Redesigning a minibinder for a Lactobacillus PTS sugar transporter subunit IIA

The starting design is a 70-residue helical minibinder that lays its first helix across a largely hydrophobic face of the target, PTS sugar transporter subunit IIA from Lactobacillus. All structures and binding changes here are computed, not measured.

Target: MSNKQSDLFRTKDSLFLTIDIQDAVNKENFFKRIAQKISKMTEIDKKDILQSIKGREELKNTAFYCGLAFPHIILDYPIEPKLIVCKLKNNIKDWQCIDKTMVNTCLILLISKNMTKDNASIKRMTNIFKKFADEKFVSEISKCNSAKEVKEKL

Starting binder: MLKKKPKSKSGQFYFAYVDIMYQILKNYGIDLEEYFEKEGLEGLSKKTIKRIKEAIKEYKEYLKEEAKKQ

The binder's Phe13, Tyr17 and Ile20 gather around target Phe64, while its Ile24 and Tyr28 reach target Leu109, Ile111 and Ile122. Its second helix and the following loop meet target Thr126 and Lys130. Each variant is compared with the baseline, the best design up to that point. Substituted residues always belong to the binder.

1. Ala16Leu and Tyr17Met in the first helix come with Leu41Glu and Glu42Gln. Both helix residues touch target Phe64, and Tyr17 also meets Phe132 and Ala133 and hydrogen-bonds to Phe129's backbone. Leu41 has no lasting partner, and Glu42 makes a backbone hydrogen bond with target Lys130. What is the expected binding outcome? Probably greatly diminished binding. Met17 loses Phe64, Phe132 and the hydrogen bond, and binder Ile20 also leaves Phe64. Removing the aromatic ring is a plausible cause, though the substitutions are not separated.

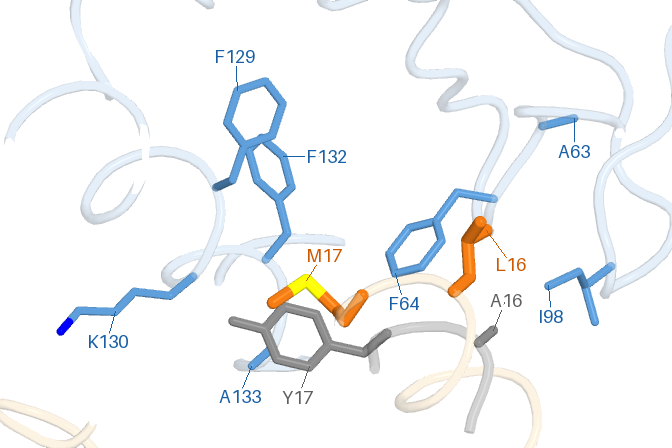
Tyr17Met and Ala16Leu near target Phe64, Phe129 and Phe132, with old side chains gray, new ones orange and target residues blue. These views use one predicted model apiece and draw its polar contacts as dashes; the description keeps to bonds found in a majority of the models.

2. If you tried Ser10Lys, at a first-helix position with no regular partner, what would you anticipate? Essentially no change in predicted binding. Lys10 forms a salt bridge with target Glu135, but water may compete away much of its benefit.

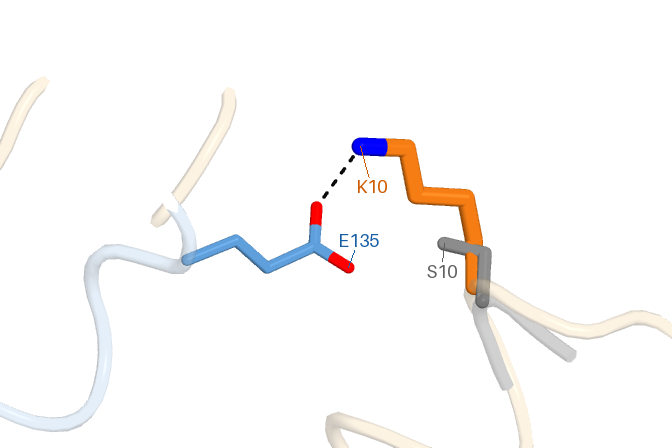
Ser10Lys beside target Glu135.

3. Asn27, late in the first helix, touches target Ile111. How would you rate Asn27Leu? Neutral, most likely, by the prediction. Leucine adds target His72 and Ile74, while binder Ile24 loses target Leu109, so the gain and loss may cancel.

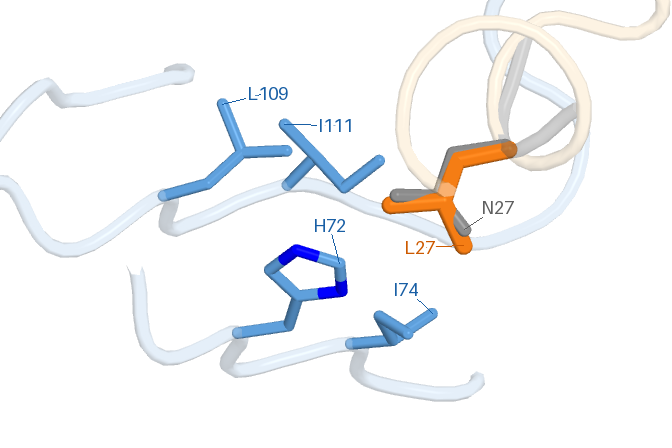
Asn27Leu with target His72, Ile74, Leu109 and Ile111.

4. Phe13 lies against target Phe64, Tyr65, Ala133, Glu135 and Val138. How does Phe13Ile stack up against the baseline? Roughly level in predicted binding. Isoleucine keeps Phe64 and Tyr65 and trades the rest for Ile98, while binder Tyr14 picks up Ala133. A smaller hydrophobic side chain apparently suffices.

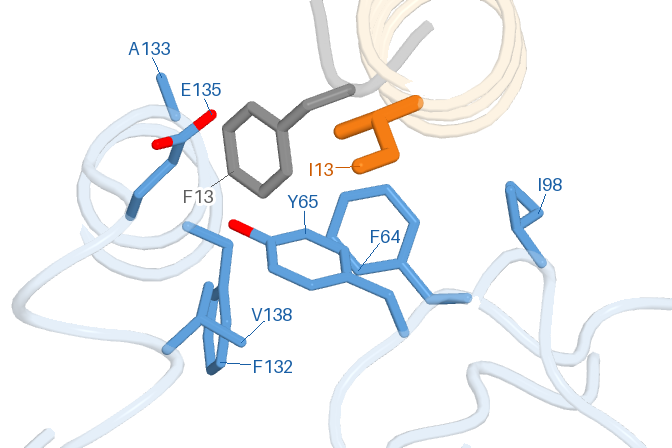
Phe13Ile among target Phe64, Tyr65, Ile98 and Val138.

5. Tyr28, at the end of the first helix, touches target Ile111 and Ile122. Would you regret ordering Tyr28Phe? No, predicted binding improves. Phe28 additionally reaches target Leu109, Met115 and Thr126. Shedding the hydroxyl probably lets the ring settle into this greasy pocket without burying a polar group. This variant becomes the baseline.

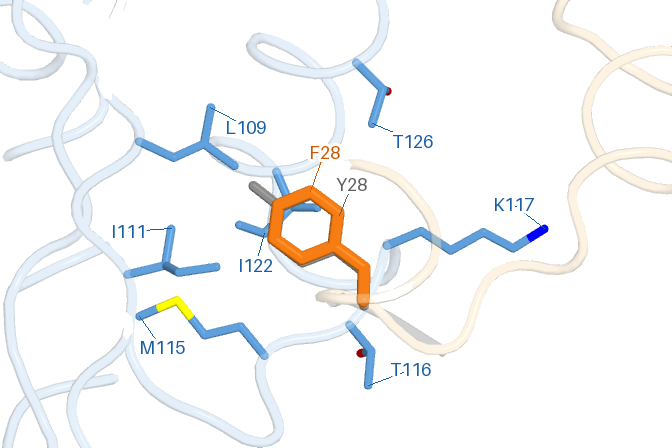
Tyr28Phe among target Leu109, Ile111, Met115 and Ile122.

6. Asn27Leu returns with Glu42Leu, Leu44Phe and Tyr62Glu. Asn27 now hydrogen-bonds to target His72, loop residues Glu42 and Leu44 meet target Lys130, and Tyr62 in the third helix has no partner. What is the expected result? Probably unchanged binding. Leu27 exchanges the hydrogen bond for nonpolar contact, and Phe44 adds target Ala133. Leu42 keeps the bond to Lys130, which needs only its backbone. The baseline stays.

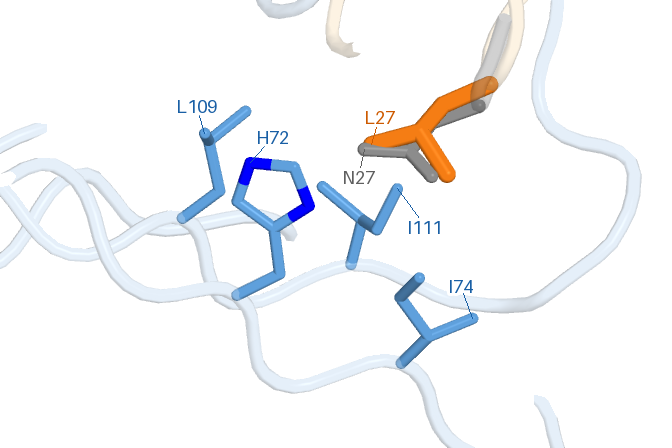
Asn27Leu near target His72, Ile74 and Ile111.

7. Thr48, in the third helix, grazes target Ala133. What would you anticipate from Thr48Leu? Essentially no predicted change. Leucine rests against target Ala133 and Asp134, a patch perhaps too peripheral to reward extra bulk.

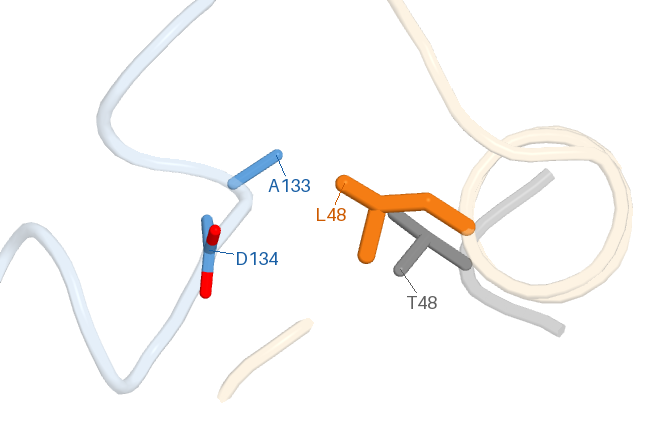
Thr48Leu beside target Ala133 and Asp134.

8. Lys3, in the opening loop, holds no lasting contact. How would you rate Lys3Ser? Most likely neutral for predicted binding. Serine finds no partner either, which suggests this charge matters little.

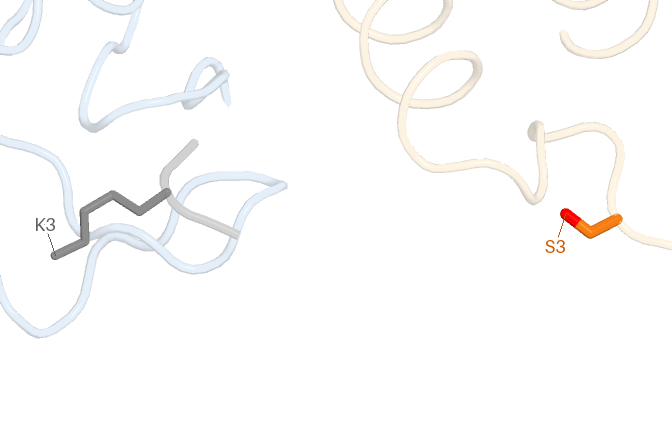
Lys3Ser, with the old binder overlaid on the new pose and no target residue near enough to draw.

9. Gln12Phe, Asp19Glu and Ile20His alter the first helix, and Tyr35His the second. The old residues meet, respectively, target Ile98, Lys60, the Phe64 and Phe70 rings, and Thr126. How does this variant compare with the baseline? Behind it, the prediction says. Phe12 and Glu19 keep their partners. His20 hydrogen-bonds to target Ala63's backbone but puts a polar ring against the phenylalanines, and His35 loses its hold on Thr126. Either histidine could be responsible.

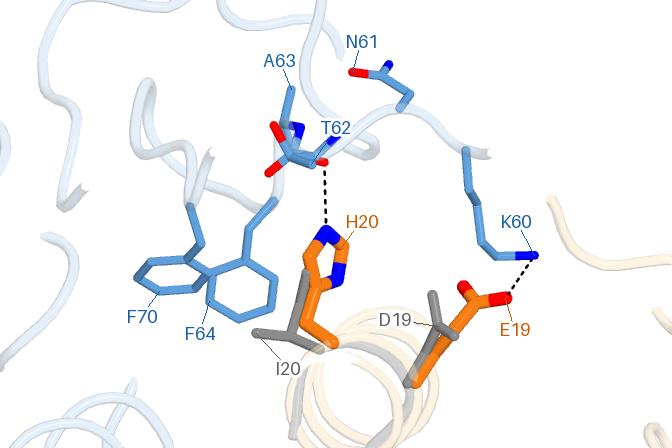
Ile20His and Asp19Glu near target Lys60, Thr62, Phe64 and Phe70.

10. Leu2Tyr, at a free loop position, joins Phe13Asn, Tyr17Gln and Ile20Ser, which replace side chains surrounding target Phe64. Would you regret ordering it? Probably, as predicted binding gets much worse. The binder shifts, and its Asp19 loses the salt bridge to target Lys60. Asn13, Gln17 and Ser20 hydrogen-bond to target Tyr65, Phe132's backbone and His72, respectively, but these bonds seem a poor exchange for hydrophobic burial.

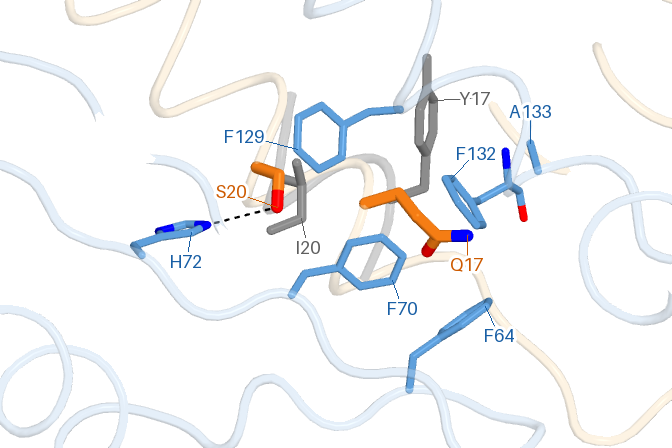
Tyr17Gln and Ile20Ser near target Phe64, Phe70, His72 and Phe132, with the old binder overlaid on the new pose.

11. Gln23, midway along the first helix, hydrogen-bonds to target Arg56. What is the expected outcome of Gln23Asp? Probably unchanged binding. Aspartate forms salt bridges with target Arg56 and Lys60, but the cost of stripping water from the charges may offset their attraction.

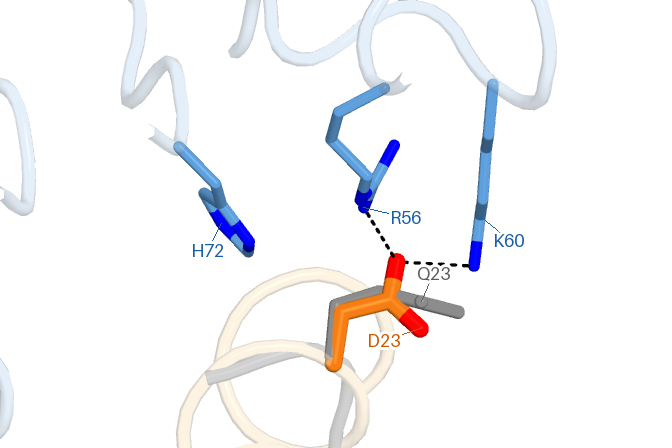
Gln23Asp with target Arg56, Lys60 and His72.

12. Met1Phe and Met21Glu come with Tyr35Trp and Glu39Lys. Met1 is free, Met21 touches target Phe129, Tyr35 rests on target Thr126, and Glu39 makes a backbone hydrogen bond with target Lys130. What would you anticipate? Essentially no change in predicted binding. Phe1 finds target Lys60, Glu21 only skims Phe129, Trp35 spans Thr126 and Lys130, and Lys39 keeps the backbone bond. Gains may be masking losses.

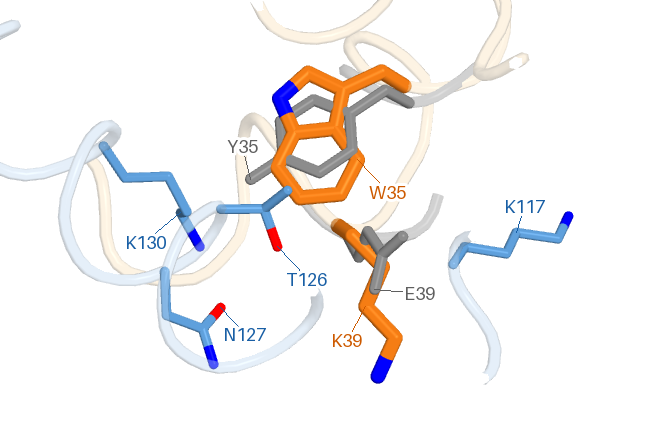
Tyr35Trp and Glu39Lys near target Thr126, Asn127 and Lys130.

13. Lys9, at the start of the first helix, has no regular partner. How would you rate Lys9Pro? Most likely neutral, as modelled. Proline just brushes target Tyr65, and a helix's first turn usually accommodates it.

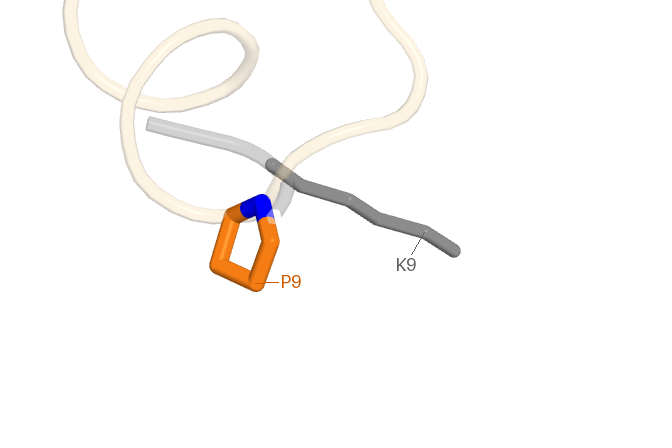
Lys9Pro, with no target residue close enough to show.

14. Gln23Asp and Asn27Leu, replacing hydrogen-bond partners of target Arg56 and His72, combine with Ser8Thr and Lys68Ala at positions without contacts. How does this stack up against the baseline? Roughly level in the prediction. Asp23 and Leu27 repeat their earlier contacts, while binder Phe28 loses target Met115. Pairing these individually neutral substitutions brings no evident gain.

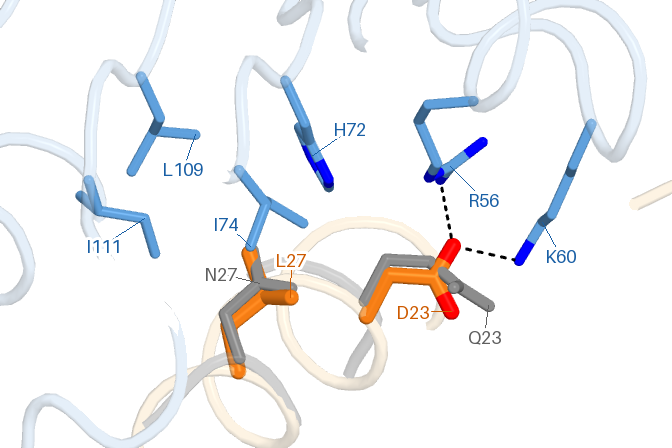
Asn27Leu and Gln23Asp with target Arg56, Lys60, His72 and Ile111.

15. Leu2, in the opening loop, makes no consistent contact. Would you regret ordering Leu2Ala? Not really, since predicted binding is unchanged. Alanine is equally unengaged, so there was probably little to lose.

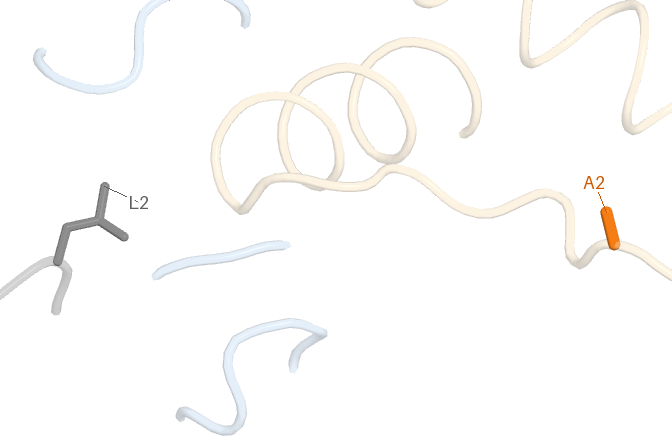
Leu2Ala, with the old binder superimposed on the new pose and no target residue within drawing range.

16. Tyr17Phe and Gln23Asp come with Met1Tyr and Arg51Asn. Tyr17 touches target Phe64, Lys130, Phe132 and Ala133 and hydrogen-bonds to Lys130's backbone, Gln23 bonds to target Arg56, and the other two are free. What is the expected outcome? Probably improved binding. Phe17 keeps the ring contacts without the hydrogen bond, Asp23 pairs with target Arg56 and Lys60, and binder Phe28 gains target Met125. Tyr1 only grazes target Ile98, and Asn51 stays free. Gln23Asp was neutral alone, making the less polar ring at 17 a tempting explanation, but no variant isolates it. All four substitutions carry forward.

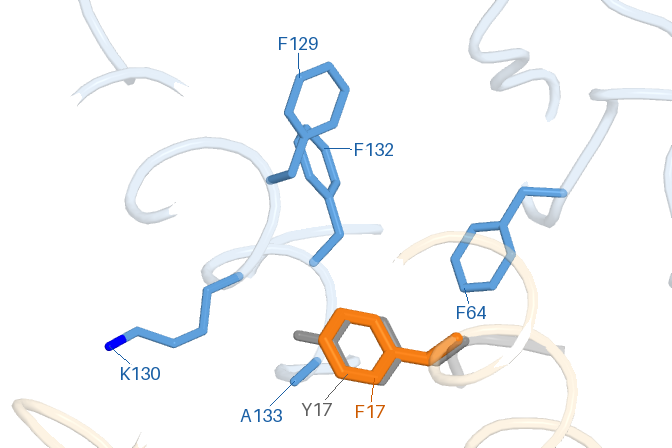
Tyr17Phe among target Phe64, Phe129, Lys130, Phe132 and Ala133.

The best design combines Met1Tyr, Tyr17Phe, Gln23Asp, Tyr28Phe and Arg51Asn. Its interface is confidently modelled, and it is predicted to bind better than the start.

Final binder: YLKKKPKSKSGQFYFAFVDIMYDILKNFGIDLEEYFEKEGLEGLSKKTIKNIKEAIKEYKEYLKEEAKKQ

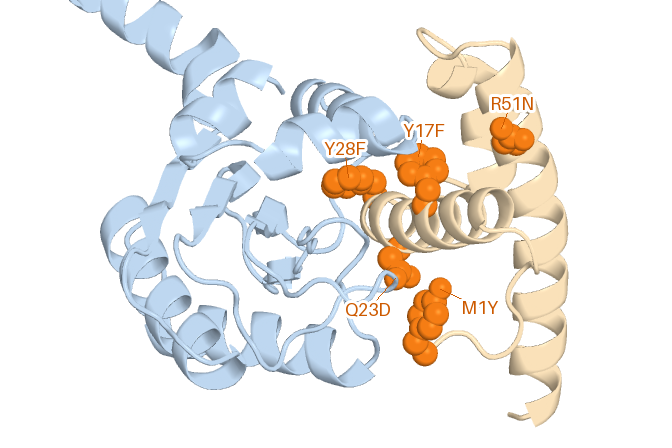
The whole final complex, with the target pale blue, the binder pale orange and side chains that differ from the start as orange spheres.

The predictions favor a hydrophobic stripe along the binder's first helix. Around target Phe64, that means phenylalanine or isoleucine at 13, an aromatic ring at 17 and a nonpolar side chain such as isoleucine at 20. Further along, Ile24 covers target Phe129, and position 28 prefers phenylalanine to tyrosine in the pocket of target Leu109, Ile111 and Ile122, the only improvement traced to a single substitution.

At the margins, acids at binder positions 19 and 23 complement target Lys60 and Arg56, and a large aromatic at 35 covers target Thr126. Added salt bridges and peripheral contacts bring no predicted gain on their own. The main thing to avoid is giving up the ring at 17 or putting a polar residue at 20: every variant predicted to bind worse does at least one of these, although always alongside other substitutions.